# Minibinder design against RusA

The target was the crossover junction endodeoxyribonuclease RusA.

Target sequence: MSFAITLPMPPSVNHYWRHGRNGTYISAEGKAYRAEVLRRCKSPVVLYPHQRLAVTLTLHANSRRPYDVDNRAKACLDALEKAGVYGNDGQIDRLFVLRGEVRDTAACEVRIEVIG

Starting binder sequence: EPFKPLKPEDLEEFKDILNSKDGYVIVYLGARARKAKGKYAVLENPKTGNRVIIPDDPSYVEILKKLGFRRIR

Structure prediction before any mutation:
Amino acid sequence: MSFAITLPMPPSVNHYWRHGRNGTYISAEGKAYRAEVLRRCKSPVVLYPHQRLAVTLTLHANSRRPYDVDNRAKACLDALEKAGVYGNDGQIDRLFVLRGEVRDTAACEVRIEVIG
Amino acid sequence: EPFKPLKPEDLEEFKDILNSKDGYVIVYLGARARKAKGKYAVLENPKTGNRVIIPDDPSYVEILKKLGFRRIR
């Protein structure tokens, strides 16, 4: 069984989190990203509460300008967890983050497969 | 029964993805891919710029070196 969805390009981790006197918390840009991911996933329950998962993220930038693929992945994985796609991103046994074809509108294609 | 993490030899199955010239690949292996607090090794294939992030474990690192990667962290 697999899960697939198209998400917006996640913000970089530097723009997703803020650091204040009470520790790290989510930024306004991060909150907007989480809300959009939640809207697209529309899950009333945790979809994969305890399964081992293989996740593939394919990032489609809207320009050929270099960017940090790793920092984009971290925000996406957090938003998927908060949307209830999985209970904990520690369930991810294999993560591929791939650079996809450049598009007019940046996007993140997500594919999740259960390993066990 | 507890999950069984990917074995170092399983990396051979992903050889083509790992060495894709037109891609930038970041690979995390095992249940600790994002949440592990332990040390990680980062390796890079100098011909492609592709990077792999794994737990700092000689058995994974040596196979990646055979696949053309060099440790950078």

All structures here were modeled rather than measured, so every effect on binding is a prediction.

1. The changes K4->F and L67->M were disfavored by the calculation. In the parent (the best design so far, here the starting binder), loop residue K4 only grazed target D93, and L67, in the second helix, had no lasting target contact. The candidate could not be placed reliably on the target, and those sparse contacts did not explain why.

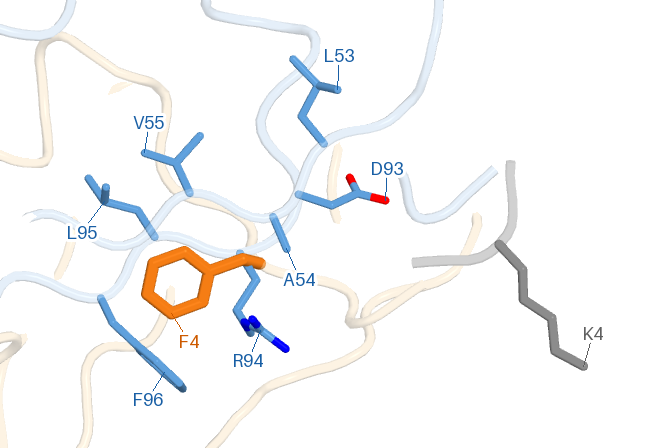
K4->F is overlaid on the parent's pose near target D93, R94 and F96, with the old side chain gray, the new one orange and target residues blue. In every panel, a dashed line is a polar contact in that particular model; the description keeps to bonds found in a majority of the models.

2. With L6->F, V27->I and A31->N, the calculation was about neutral, and the parent was kept. Binder loop residue L6 had rested against target R94, and V27, in the first strand, against F96. Loop residue A31 had brushed target G90, I92 and D93. All the replacements were larger, but the candidate's pose was too uncertain to show how they fitted.

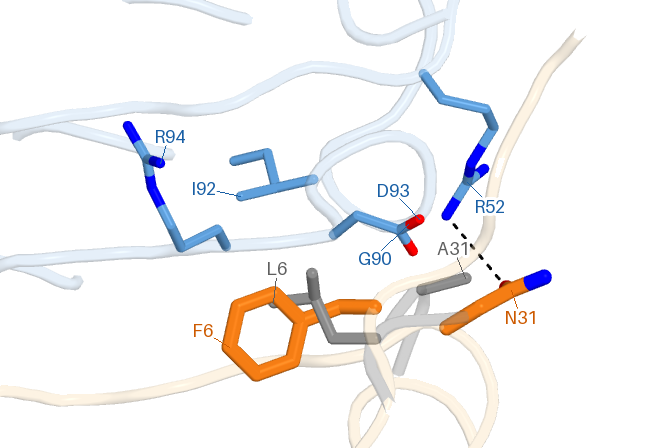
A31->N and L6->F are shown with target R52, G90, I92, D93 and R94.

3. The loop changes F3->Y, S20->A, A33->V and R34->N were favored by the calculation, and this candidate became the parent. The pose shifted. Binder Y3 lay against target R52 as F3 had, and position 20 still made no lasting contact. V33 reached target I92 and L95, a hydrophobic patch that alanine had not engaged, while N34 gave up the arginine's salt bridge to target D89. The new packing may have outweighed that loss, though no change was tested alone.

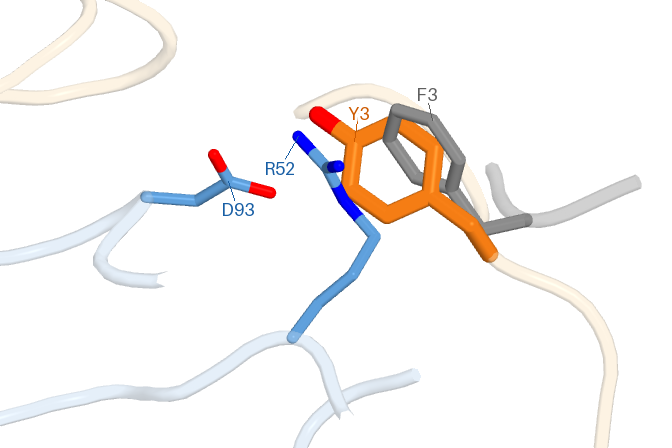
F3->Y is shown beside target R52 and D93, with the old binder overlaid on the new pose.

4. The calculation disfavored V25->S with I26->H. Binder loop residue V25 had packed against target L98, while strand residue I26 had touched target D70 and formed a backbone hydrogen bond with V97. Both replacements were more polar, and no dependable pose emerged to show their contacts.

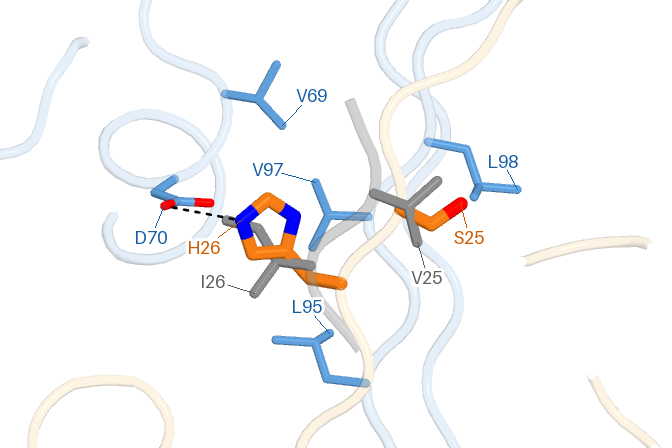
I26->H and V25->S are shown with target V69, D70, V97 and L98.

5. Y28->R and L29->N, both in the binder's first strand, were strongly disfavored. Y28 had met target L95 through both packing and a backbone hydrogen bond, and L29 had leaned on target R94. The candidate had no clear placement, possibly because the paired strands needed the cover of the ring and the leucine.

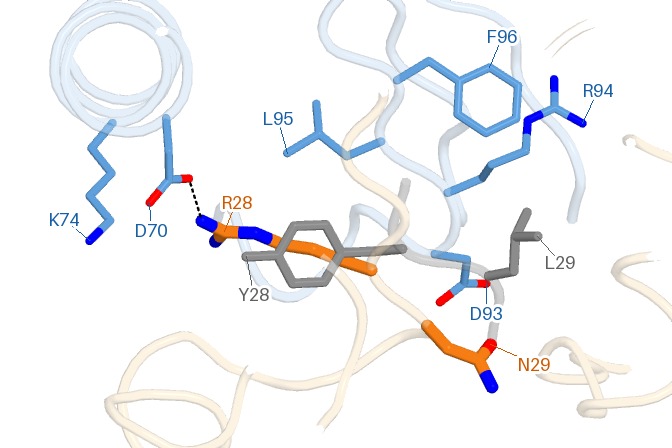
Y28->R and L29->N are shown with target D70, R94, L95 and F96.

6. A candidate carrying Y3->F, D22->K, N34->P and I53->P was heavily disfavored. In the binder's loops, Y3 had lain against target R52, while D22 and N34 had only skimmed R99 and D89, respectively. Binder I53 had no stable target contact, but it sat in the third strand, where proline could have disrupted the fold. The uncertain pose left the cause open.

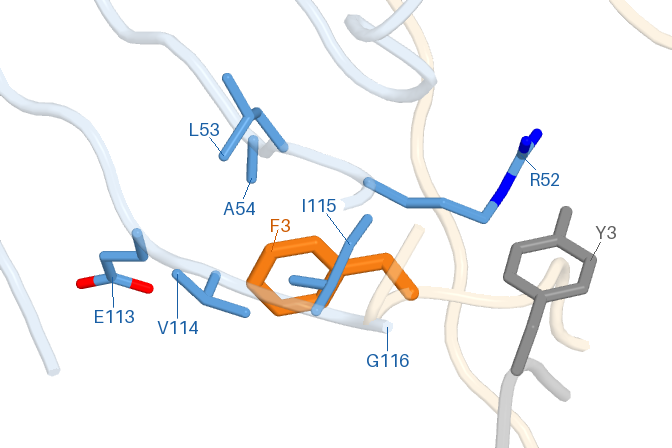
Y3->F is overlaid on the parent's pose near target R52, I115 and G116.

7. The calculation strongly favored Y24->R, V25->S and I26->H, which were all carried forward. Binder H26 kept the backbone bond to target V97, packed against V69 and D70, and hydrogen-bonded to D70, which isoleucine's side chain could not do. S25 still touched target L98, and loop position 24 moved from target V69 to R99. Elsewhere, binder Y3, I17 and Y28 gained packing with target D93, L98 and D70, respectively.

   Only Y24->R separated this candidate from candidate 4, so it made the difference in this background. Its own contact was a poor explanation, since it brought positive charges together. Removing the tyrosine may instead have let H26 settle against V69 and D70.

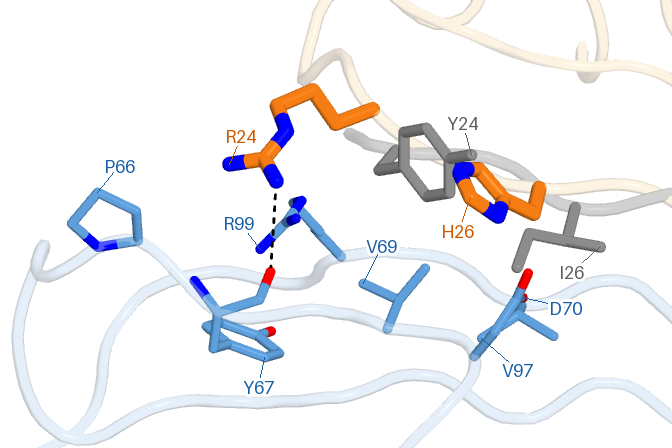
I26->H and Y24->R are shown with target V69, D70, V97 and R99.

8. Y3->L, F14->L and I17->F were disfavored by a wide margin. Binder Y3 had packed against target R52, D93 and I115 and hydrogen-bonded to D93. From the first helix, F14 had covered target R94 and F96, and I17 had covered F96 and L98. The candidate lacked a reliable pose, perhaps because losing aromatic rings and enlarging position 17 spoiled this fit.

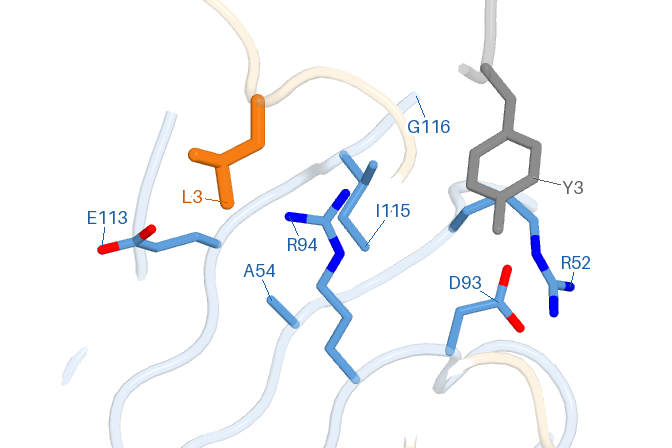
Y3->L is overlaid on the parent's pose near target R52, D93 and I115.

9. The pair H26->E and R32->Y was strongly disfavored by the calculation. Binder E26 kept the backbone bond to target V97 but put a negative charge beside D70, and both position 26 and binder Y28 lost their hydrogen bonds to that aspartate. Loop residue R32 had bonded to the backbone of target G90, despite lying near the like-charged R52, whereas Y32 only brushed target I92. Repulsion at D70 was a plausible cause, though the change at 32 could have contributed.

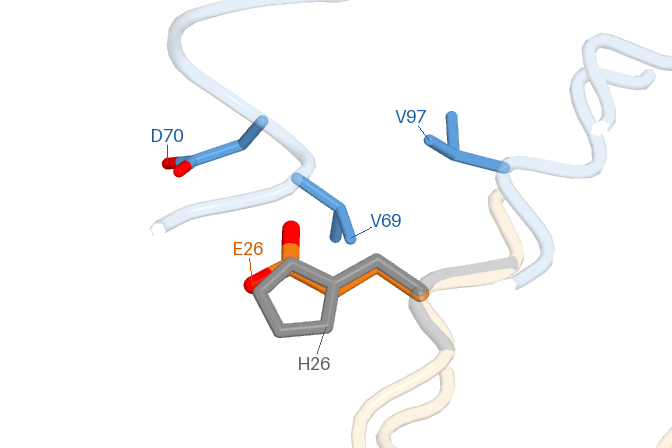
H26->E is shown with target V69, D70 and V97.

10. The calculation strongly disfavored R24->Q, H26->R and L29->Q. In the parent, binder R24 had contacted target R99, H26 had fitted against V69 and D70, and L29 had rested on R94 and F96. Arginine at 26 offered a charge complementary to D70, yet the combination gave no trustworthy pose. Histidine's shape or leucine's hydrophobic packing may have mattered more.

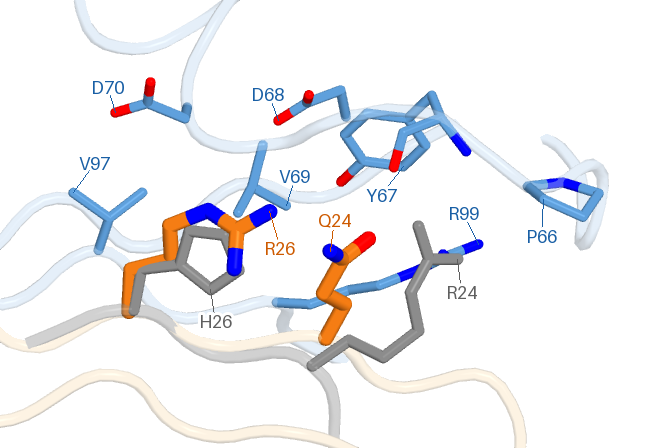
H26->R and R24->Q are shown with target V69, D70, V97 and R99.

11. E1->N, I17->L and L29->F together were sharply disfavored. The binder's terminal E1 had hardly reached target G116, whereas I17 and L29 both bore on target F96. Their replacements stayed hydrophobic, but the candidate's placement was uncertain, suggesting that shape may have counted around F96.

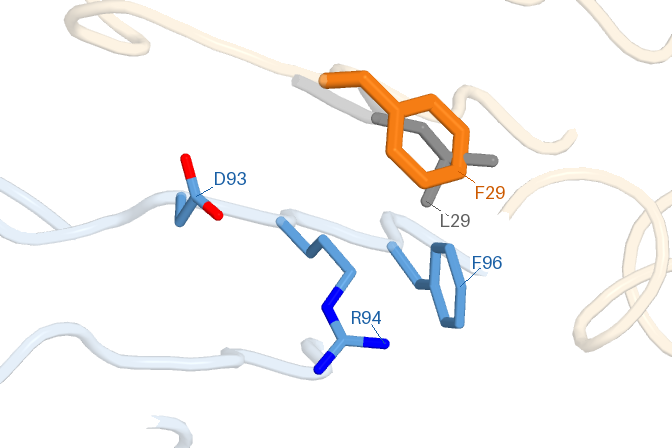
L29->F is shown with target D93, R94 and F96.

12. The loop changes G30->P and V33->T were also strongly disfavored. Binder G30 had formed a backbone hydrogen bond with target D93, and V33 had packed against L95. Proline lacks a backbone NH and restricts the chain, while threonine brings a hydroxyl to a hydrophobic contact. Either could have accounted for the absence of a dependable pose.

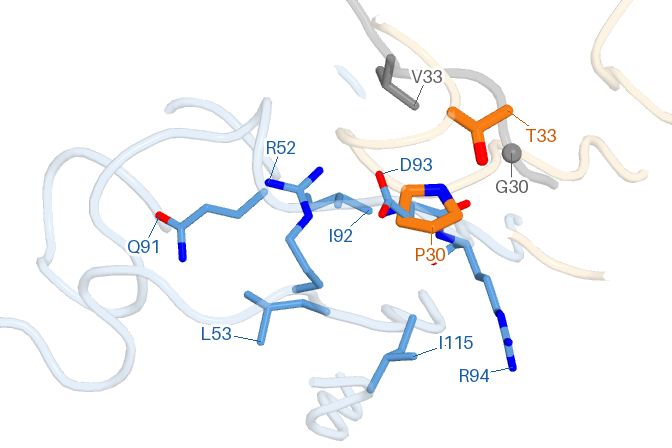
G30->P and V33->T are overlaid on the parent's pose near target I92, D93 and R94.

13. G23->Y with Y28->H was heavily disfavored by the calculation. The loop backbone at binder G23 had hydrogen-bonded to target R99, and Y28 had spanned target L95 and D70, hydrogen-bonding to both. The pose was unresolved. A bulky residue may have strained the loop, or the shorter histidine may have fallen short of D70.

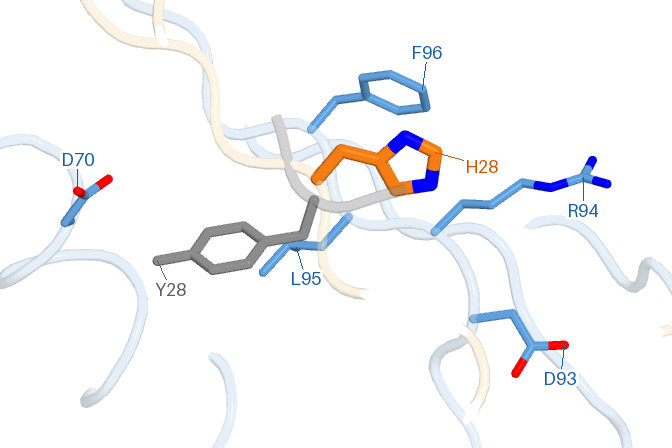
Y28->H is shown with target D70, L95 and F96.

14. The set Y3->F, S25->Y, V27->L and Y28->F was strongly disfavored. Binder Y3 and Y28 had hydrogen-bonded to target D93 and D70, respectively, and phenylalanine lacks the hydroxyl suited to such acids. The other changes added bulk where S25 had met target L98 and V27 had met F96. With no reliable placement, these effects could not be separated.

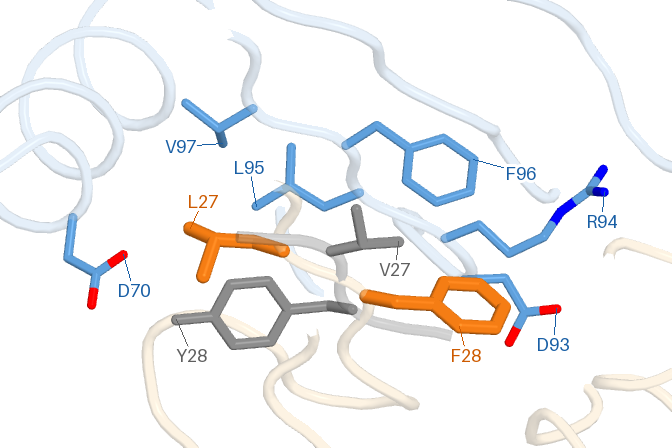
Y28->F and V27->L are shown with target D70, L95, F96 and V97.

15. K4->R, F14->P, D22->Y and S25->T were disfavored by a large margin. Binder K4 had made no lasting contact, D22 had grazed target R99, and S25 had touched L98. Proline at 14 removed the ring that covered target R94 and F96 and could have broken the first helix. That made it a likely suspect, although the pose was too doubtful to tell.

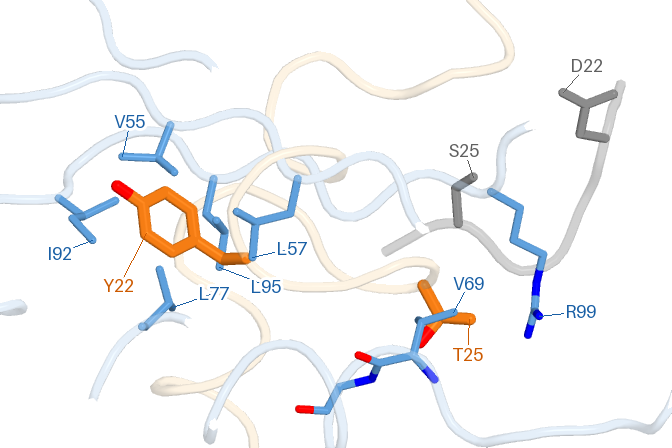
D22->Y and S25->T are overlaid on the parent's pose near target V69, D70, L95 and R99.

16. The calculation favored D22->S with G30->N, and both entered the parent. Where the aspartate had scarcely met target R99, binder S22 packed against it and formed hydrogen bonds involving the backbone of each residue. N30 preserved the backbone bond to target D93, while binder Y3 gained contact with target G116 and L6 with R94. The small serine may have let the loop approach more closely, but its effect was not isolated.

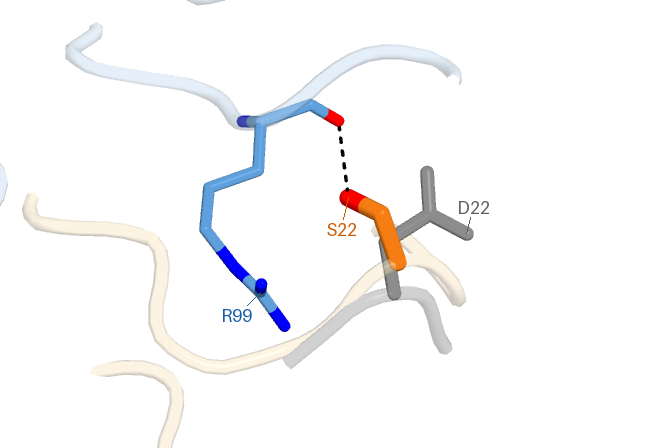
D22->S is shown with target R99.

17. G23->D, L29->F and N30->E were strongly disfavored, and the parent was retained. Binder G23 and N30 had made backbone hydrogen bonds to target R99 and D93, respectively, and L29 had packed against R94 and F96. No firm pose was found. Glutamate near D93 could have been repelled, and L29->F again appeared in a disfavored combination.

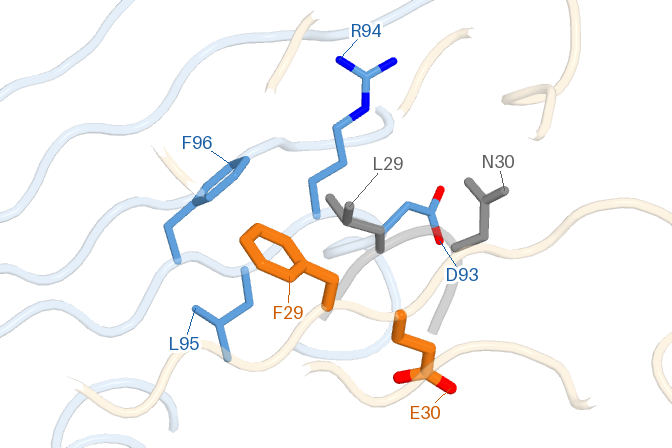
L29->F and N30->E are overlaid on the parent's pose near target D93, R94 and F96.

Candidate 16 was the best design overall. The calculation strongly favored it over the starting binder, and its predicted interface was confident. It carried F3->Y, S20->A, D22->S, Y24->R, V25->S, I26->H, G30->N, A33->V and R34->N.

Final binder sequence: EPYKPLKPEDLEEFKDILNAKSGRSHVYLNARVNKAKGKYAVLENPKTGNRVIIPDDPSYVEILKKLGFRRIR

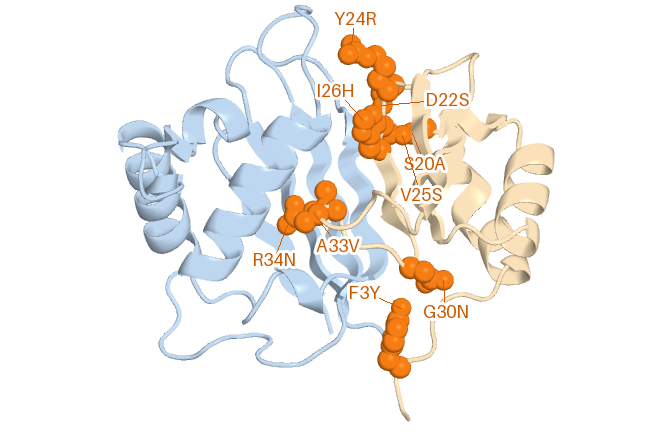
The final complex is shown with the target pale blue, the binder pale orange and side chains that differ from the start as orange spheres.

The predictions favored a binder that paired with the target's strand from D93 to R99, with backbone hydrogen bonds from binder positions 26, 28 and 30 to target V97, L95 and D93. Target D70 was best served by hydrogen-bonding rings, binder H26 and Y28. Hydrophobic binder residues L6, F14, I17, V27 and L29 covered the surface formed by target R94, F96 and L98. Binder V33 suited the patch around target L95, and Y3 lay among target R52, D93, I115 and G116. Near target R99, the favored loop had small residues at 22, 23 and 25, with arginine rather than tyrosine at 24.

The predictions disfavored combinations that put acids near target D70 or D93, introduced proline into the binder's helix, strand or contact loops, or replaced Y3 or Y28. Resizing the hydrophobic residues around target F96 or making position 29 polar never brought a predicted gain. Because the changes came in groups, these preferences were firmer for combinations than for single residues.